# A nanobody interface on competence protein ComFB

A lone tyrosine, set in a loop beside helices that mix charged and aliphatic side chains, marks this site on competence protein ComFB from Negativicutes. The binder is a 118-residue nanobody (VHH).

Target sequence, possibly one domain of the protein: MKIKNSMEDFVFSKINAILAEYGDVCKCEKCRTDIALLALNHLPPHYVCSDKGDTLTRLNLYQPENEVDMIREIAKAVEIVSVNPHHS

Starting binder: QVQLQESGGGLVQAGGSLRLSCAASGTSSPILFMGWYRQAPGKERELVAGITRRGMAVYADSVKSRFTISRDNAKNTVYLQMNSLKPEDTAVYYCAADLSYYGEHIYWGQGTQVTVSS

The predicted pose of the binder on its target:
């Protein structure tokens, strides 16, 4: 049984776009992961099973309110991680 | 207890400009995210623009390039410069402040009406 939180792909895509616009924040893989984890843990999950559900979830995520919540949580996560980055 | 005071709304003709202001008071805590949402009759409230304490700004696609958000941390105030206004921008605009820890509570202003006439 394959279960996936389809919010992961959308969050990763938005993080990449946001970080590409700002040159004074750390963009390493560890910081990207910390940002993604923090944002995902503050967003409702959208679990899907196989490929049949993923398209509908992507359509729902293009609704303004879902995208708004994601953008806000990602921006907050970037702010938090940028103050105390965990490089190794 | 956080209080948000909006100002700057009103009636303007299409193509015109308005500047909204929102001053936050009643907290000594850092405000992680401040922004502007809008709600037209019969529609859901949507994020227009937001800005983090360090100045990272995000915009809805419908207003990108026309609206500019800025923040004065010394005054705990956020500004929204709205240029090239369209009738579709007509809505009640709400200031929002998110103190950010745990995401439990967003403070909202009373709203200010923006009306763009054709």
């Amino acid at each position: 049984m394959k279960i996936k939180n389809s919010m992961e792909d959308f969050v990763f895509s938005k993080i990449n776009a946001i970080l590409a616009e700002y040159g004074d924040v750390c963009k390493c893989e560890k910081c990207r992961t910390d940002i993604a984890l923090l944002a995902l843990n503050h967003l409702p999950p959208h679990y899907v099973c196989s490929d049949k559900g993923d398209t509908l979830t992507r359509l729902n995520l293009y609704q303004p309110e879902n995208e708004v919540d994601m953008i806000r949580e990602i921006a907050k996560a970037v702010e938090i991680v940028s103050v105390n980055p965990h490089h190794s | 207890q956080v209080q948000l005071q909006e100002s700057g709304g009103g009636l303007v003709q299409a193509g015109g400009s308005l500047r909204l202001s929102c001053a936050a008071s009643g907290t000594s805590s850092p405000i992680l995210f401040m922004g502007w949402y809008r709600q037209a009759p019969g529609k859901e409230r949507e994020l227009v623009a937001g800005i983090t304490r360090r100045g990272m700004a995000v915009y809805a696609d419908s207003v990108k390039s026309r609206f500019t958000i800025s923040r004065d941390n010394a005054k705990n105030t956020v500004y929204l410069q709205m240029n090239s206004l369209k009738p579709e921008d007509t809505a009640v605009y709400y200031c929002a402040a998110d103190l950010s820890y745990y995401g439990e509570h967003i403070y909202w202003g009373q709203g200010t009406q923006v009306t763009v006439s054709s």

Every structure and effect described here comes from a computed assessment of the interface, and none is measured. Numbering runs sequentially along each chain and follows no antibody scheme. Each step applies script-chosen mutations to the reference, meaning the best design so far, and is compared with it.

## The loops facing target R72, K76 and E79

In the starting model, binder L32 and F33 of CDR1 lie along the target helix that carries R72, K76, E79 and I80. Binder T52 and R54 of CDR2 meet target E79, while binder D98 of CDR3 pairs with target K76.

In step 1, following R54N + D98G, the predicted affinity of the binder for the target decreases. In the reference, binder R54 rests against target E79 and makes a backbone hydrogen bond with it. Binder D98 forms a salt bridge with target K76, although it also sits near the like charge of target E73. The mutations remove charges that complement their partners, and the variant cannot be placed reliably on the target. Either loss could be responsible.

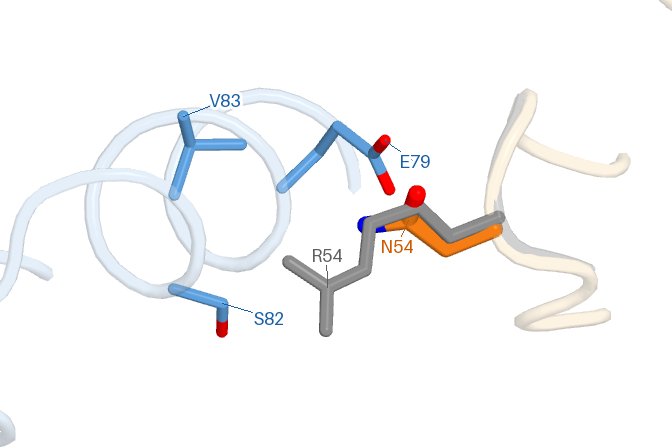
R54N near target E79, S82 and V83, laid onto the reference pose, with the old side chain gray, the new one orange and target residues blue. In every panel, a dashed line is a polar contact in that particular model; some don't hold up in repeat predictions, and the text doesn't count them.

Step 2, Y102R, is predicted to preserve affinity at about the reference level. Tyrosine at this CDR3 position only grazes target H42, and so does arginine, which suggests that neither contributes much. Contacts appear elsewhere, with binder L47, R54 and V58 reaching target I71, V83 and I18 respectively, but they bring no clear benefit. The mutation is not carried forward.

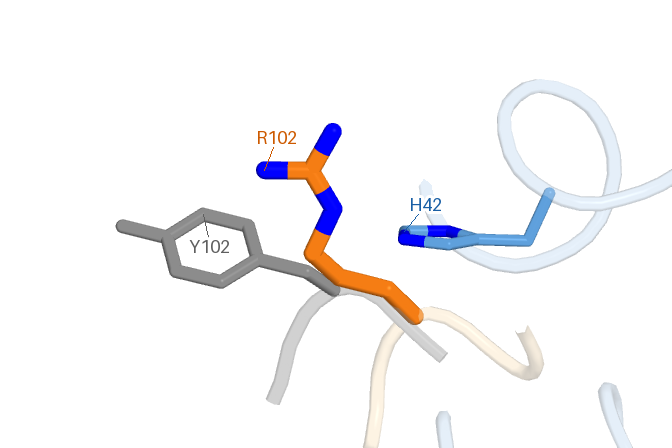
Y102R beside target H42.

As a result of D98F + G103P in step 3, predicted affinity decreases. Phenylalanine at binder position 98 removes the possible repulsion from target E73 but gives up the salt bridge to target K76. Binder G103 has no stable contact to lose, though proline could restrict the shapes open to CDR3. The variant's placement is too uncertain to separate these explanations.

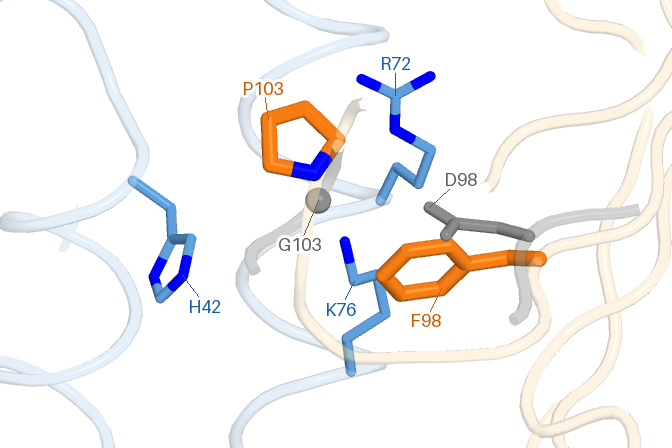
D98F + G103P laid onto the reference pose, with target H42, R72 and K76.

The computed binding verdict for step 4, T52N + R54N + D98W, is worse. Binder T52 originally sits against target A75 and E79 and hydrogen bonds to the glutamate. Asparagine can also donate a hydrogen bond, but with a different reach and shape. The other mutations remove the arginine beside target E79 and the aspartate paired with target K76. No dependable complex emerges, and no single mutation can be blamed.

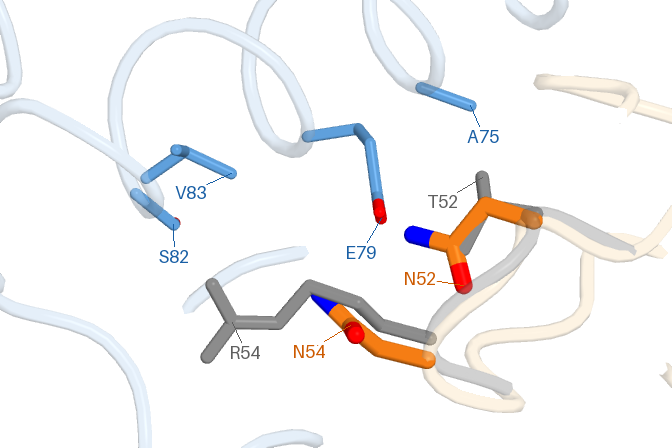
T52N + R54N overlaid on the reference pose, with target A75, E79, S82 and V83.

In step 5, modelled affinity following F33G + R54N falls below that of the reference. The ring of binder F33 lies against target R72 and K76, whose long side chains offer nonpolar surface beneath their charged tips. Glycine removes that ring, while asparagine at binder position 54 shortens the side chain next to target E79. Both could matter, but the model gives no trustworthy new contacts.

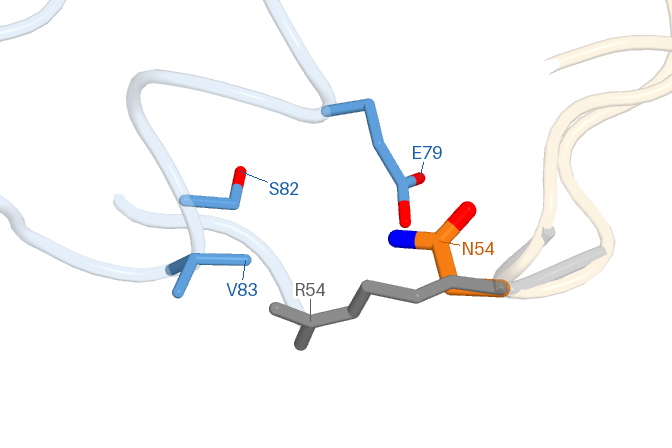
R54N in the reference pose, next to target E79, S82 and V83.

Step 6, L32N + Y102Q + I106W, is predicted to reduce affinity. Binder L32 nestles against target K76, E79 and I80, whereas binder Y102 and I106 only brush target H42 and R72 respectively. A polar amide plausibly suits the surface around target I80 less well than leucine does. This remains an inference, since the mutations come together and the variant's orientation is unresolved.

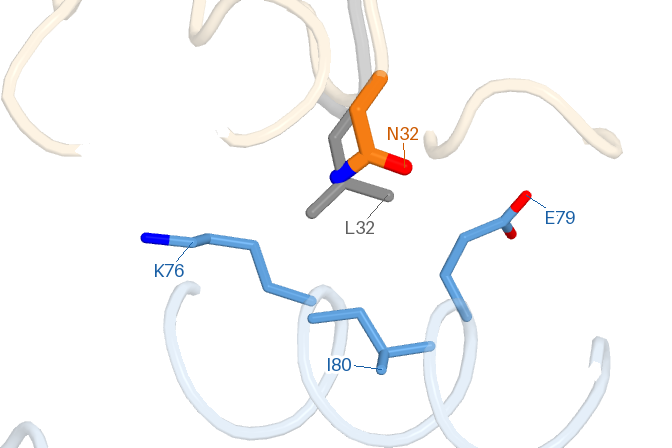
L32N laid onto the reference pose, with target K76, E79 and I80.

As a result of F33G alone in step 7, expected affinity decreases. Without the binder side chain that covers target R72 and K76, the model no longer finds a convincing arrangement. Lost packing, a more flexible CDR1 backbone or both could account for this. F33G is thus enough to explain the direction of step 5, although that does not clear R54N.

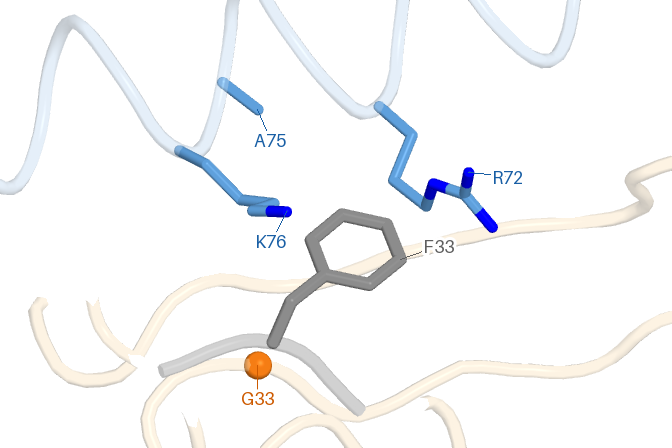
F33G overlaid on the reference pose, with target R72, A75 and K76.

## CDR2 and its neighbors, from target I71 to Y22

For step 8, V58D, the predicted binding verdict is worse. Binder V58 makes a hydrophobic contact with target I71. An aspartate there would have to shed water against a side chain that cannot compensate its charge. That is a likely reason for the loss, though the variant has no reliable pose to confirm it.

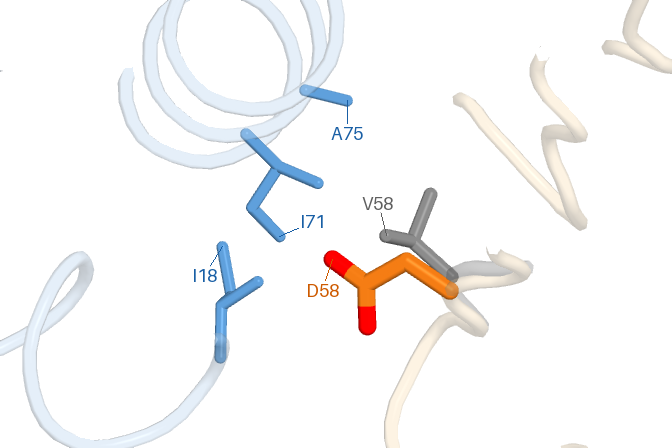
V58D laid onto the reference pose, with target I18, I71 and A75.

In step 9, computed affinity following R54Y decreases relative to the reference. A flexible, positive binder side chain beside target E79 becomes a large, rigid, neutral one, and the docking becomes uncertain. The original hydrogen bond involves the backbone and need not depend on arginine, so the cause may be tyrosine's shape as much as the missing charge.

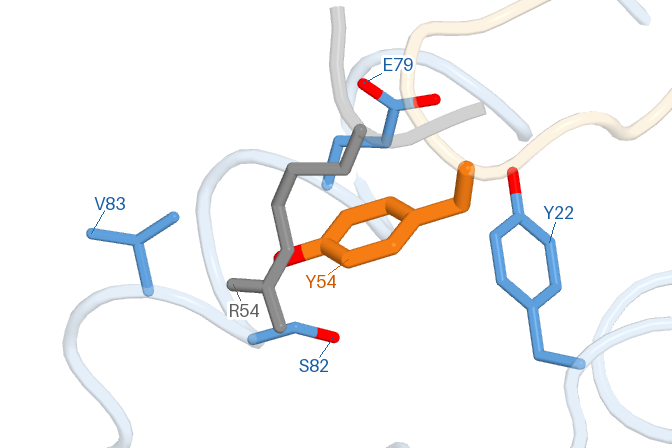
R54Y with target Y22, E79, S82 and V83.

Step 10, V58W + S100Y, is predicted to weaken binding. Binder V58 touches target I71, and binder S100 only skims target K76. Both become much larger, and the model cannot settle on a placement. Tryptophan keeps position 58 hydrophobic but may be too bulky there, or the tyrosine may disturb CDR3.

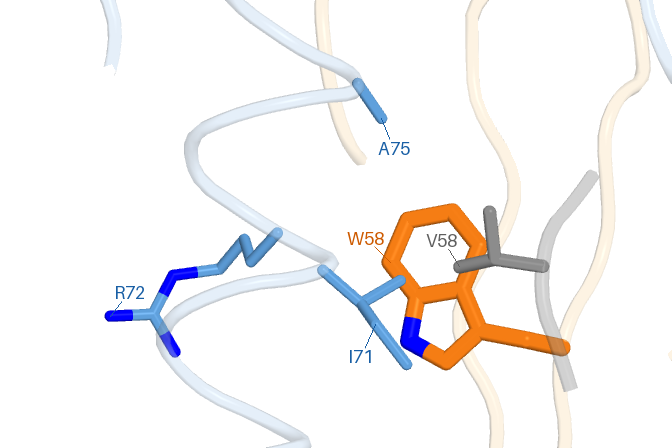
V58W with target I71, R72 and A75.

As a result of L32V + F33G + Y102W in step 11, predicted affinity drops. Valine shortens the binder side chain on target K76, E79 and I80, glycine removes the ring over target R72 and K76, and tryptophan replaces a residue at the fringe of target H42. The new contacts cannot be read with confidence. Because F33G is unfavorable alone, this step says little about its companions. The starting design remains the reference.

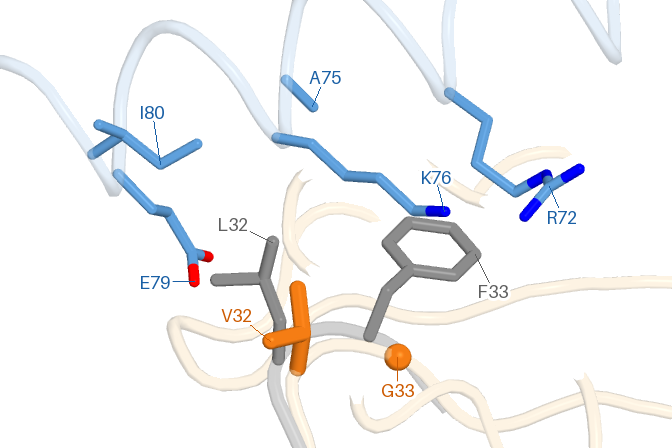
L32V + F33G with target R72, A75, K76, E79 and I80.

The computed binding verdict for step 12, M56F, is an improvement. Binder M56 contacts target Y22 and V78. Phenylalanine keeps Y22, leaves V78 and reaches target I18, E21, I71 and A75. Its broad, rigid ring appears to fill a mostly hydrophobic hollow between helices better than the slender methionine does. Nearby, binder T52 gains a hydrogen bond to target Y22, and binder R54 now leans on that same tyrosine. M56F earns the credit alone and enters the reference.

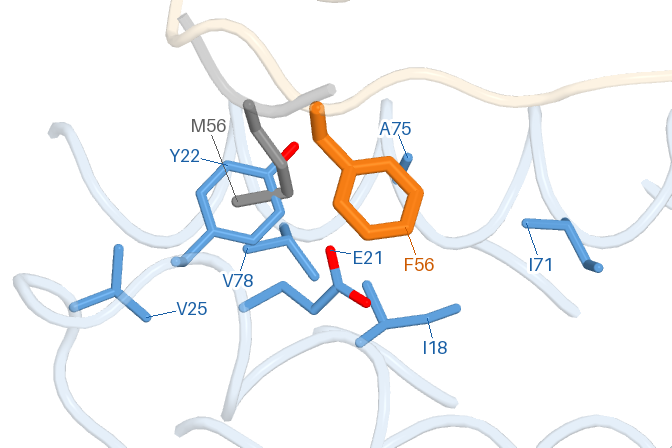
M56F among target I18, E21, Y22, V25, I71, A75 and V78.

In step 13, predicted affinity following R54H + V58F increases over the new reference. Binder H54 retains the contacts with target Y22 and E79, adds target V25, and hydrogen bonds to E79 in place of the earlier backbone bond. Binder V58 by now touches target V68 and I71, and phenylalanine extends this to target R72. Binder L32 and F33 meanwhile lose contact with target K76.

These rings are smaller than the tyrosine and tryptophan of steps 9 and 10, which may help them fit, although those steps also lacked F56. Both mutations are carried forward, with their separate contributions unknown.

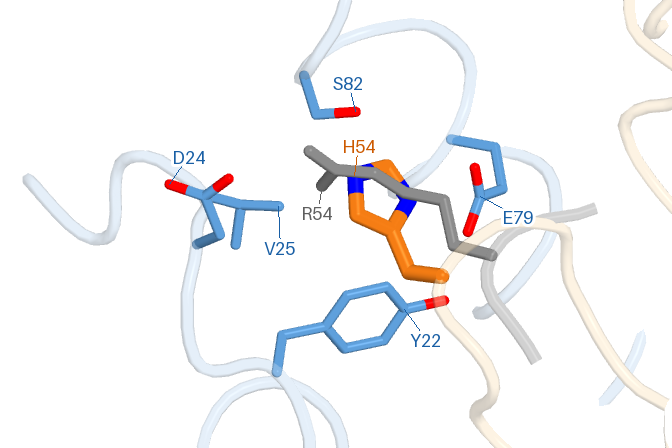
R54H with target Y22, D24, V25, E79 and S82.

Step 14, T52A + S100R, is predicted to reduce affinity sharply. Alanine at binder position 52 still touches target E79 but lacks the hydroxyl that hydrogen bonds to target Y22 and E79. Binder position 100 has no lasting target contact before or after. The lost hydrogen bonds are therefore the likelier cause, though an indirect effect of the arginine is possible. New contacts from binder F33 to target A75, K76 and E79 do not compensate, and the pair is dropped.

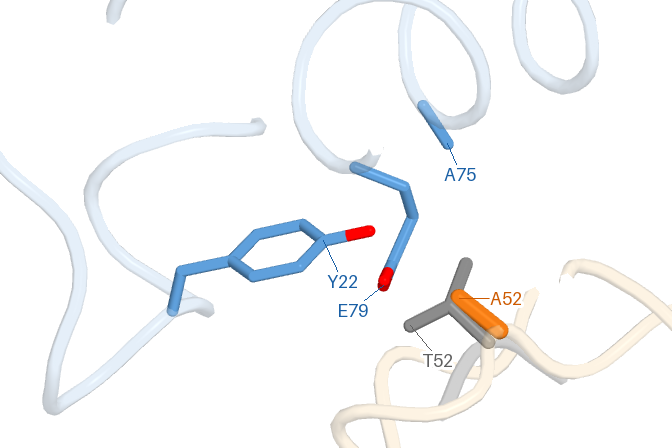
T52A with target Y22, A75 and E79.

## CDR1 and CDR3 around target H42 and I80

As a result of F33V + G103Y + I106T in step 15, modelled affinity increases. Binder G103 has no persistent contact, whereas tyrosine lies against target L38, H42, K76 and I80, with a hydrogen bond to target E73 and a backbone hydrogen bond with K76. A ring with a polar tip seems well suited to this mixed surface. Binder position 106, previously unengaged, now hydrogen bonds to target R72 as a threonine, and binder position 33 shifts its contact from target R72 to K76.

Around them, binder D98 gains a salt bridge with target R72 and contact with target K76, binder L47 reaches target D69, and binder F58 leaves target V68. The whole set enters the reference. Y103 makes the most conspicuous addition, but its effect is not isolated.

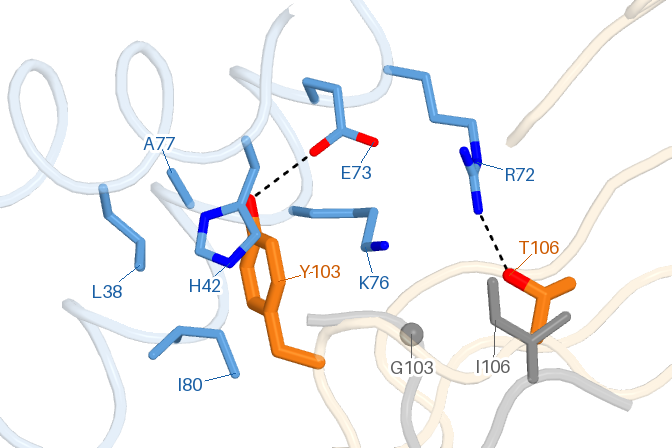
G103Y + I106T, with the old binder laid onto the new pose, among target L38, H42, R72, E73, K76, A77 and I80.

For step 16, L32V + Y59H, the predicted binding verdict is about steady. Valine at binder position 32 keeps target E79 but no longer reaches target I80, and binder position 59 stays at the edge of target V68. A salt bridge between binder R53 and target E79, present in the reference, also disappears. The contacts do not explain why these losses cost so little. Neither mutation is kept.

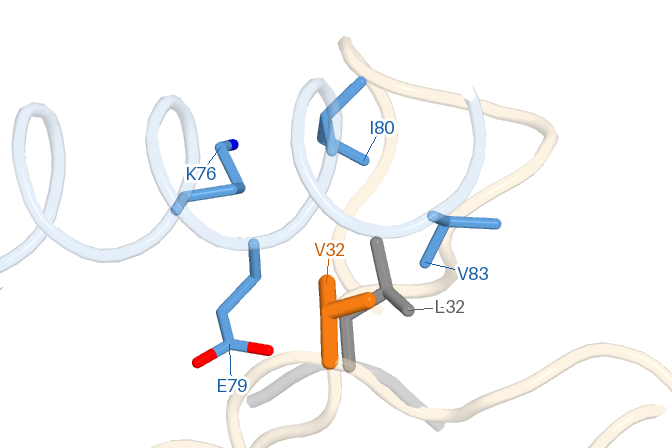
L32V with target K76, E79, I80 and V83.

In step 17, expected affinity following L32I + R53A rises above that of the reference. Binder I32 keeps target E79 and I80 and regains K76, while binder Y103 gains a hydrogen bond to the backbone of target A77. Alanine at binder position 53 gives up the salt bridge and scarcely meets target E79. That bridge may be dispensable because binder T52 and H54 already supply polar partners for the glutamate. Either mutation could drive the gain, and both are kept.

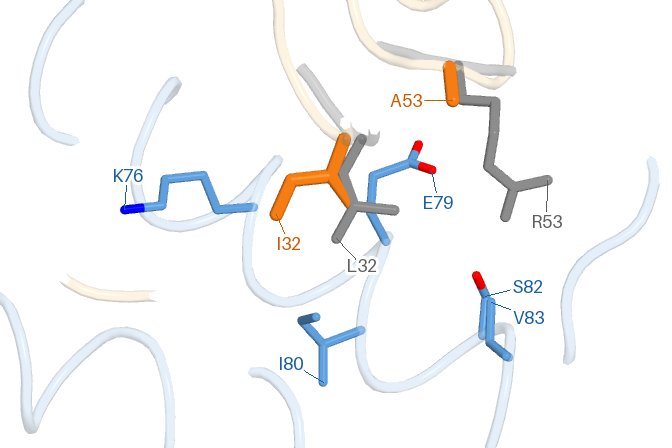
L32I + R53A with target K76, E79, I80, S82 and V83.

## The whole interface

The best design overall is that of step 17, carrying L32I + F33V + R53A + R54H + M56F + V58F + G103Y + I106T. It is predicted to bind far better than the start, and its interface is modelled with confidence.

Final binder: QVQLQESGGGLVQAGGSLRLSCAASGTSSPIIVMGWYRQAPGKERELVAGITAHGFAFYADSVKSRFTISRDNAKNTVYLQMNSLKPEDTAVYYCAADLSYYYEHTYWGQGTQVTVSS

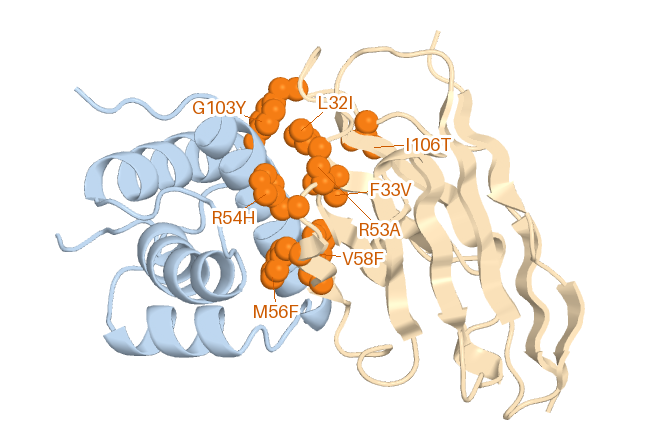
The whole final complex, with the target pale blue, the binder pale orange and side chains that differ from the start as orange spheres.

In CDR2, the predictions favor aromatic packing beside well-placed hydrogen bonds. The clearest case is phenylalanine at binder position 56, against target I18, Y22, I71 and A75. Binder T52 offers a hydroxyl to target Y22 and E79, binder H54 a compact polar ring by the same residues, and binder F58 a cover for target I71 and R72.

Along the target's R72 to I80 helix, they favor branched aliphatic side chains at binder positions 32 and 33, with tyrosine at binder position 103 spanning to target L38 and H42. Binder E104 also hydrogen bonds to that histidine. Target R72 takes an acidic partner in binder D98, hydroxyls from binder Y37 and T106, and packing from binder L47. Alanine suffices at binder position 53. Most of these preferences rest on grouped mutations or modelled contacts alone.

The predictions argue directly against glycine at binder position 33, tyrosine at 54 and aspartate at 58, at least in the starting design. With less certainty, they also disfavor asparagine at binder position 32 or 54, tryptophan at 58, and any of the tested replacements for the T52 hydroxyl or the D98 carboxylate.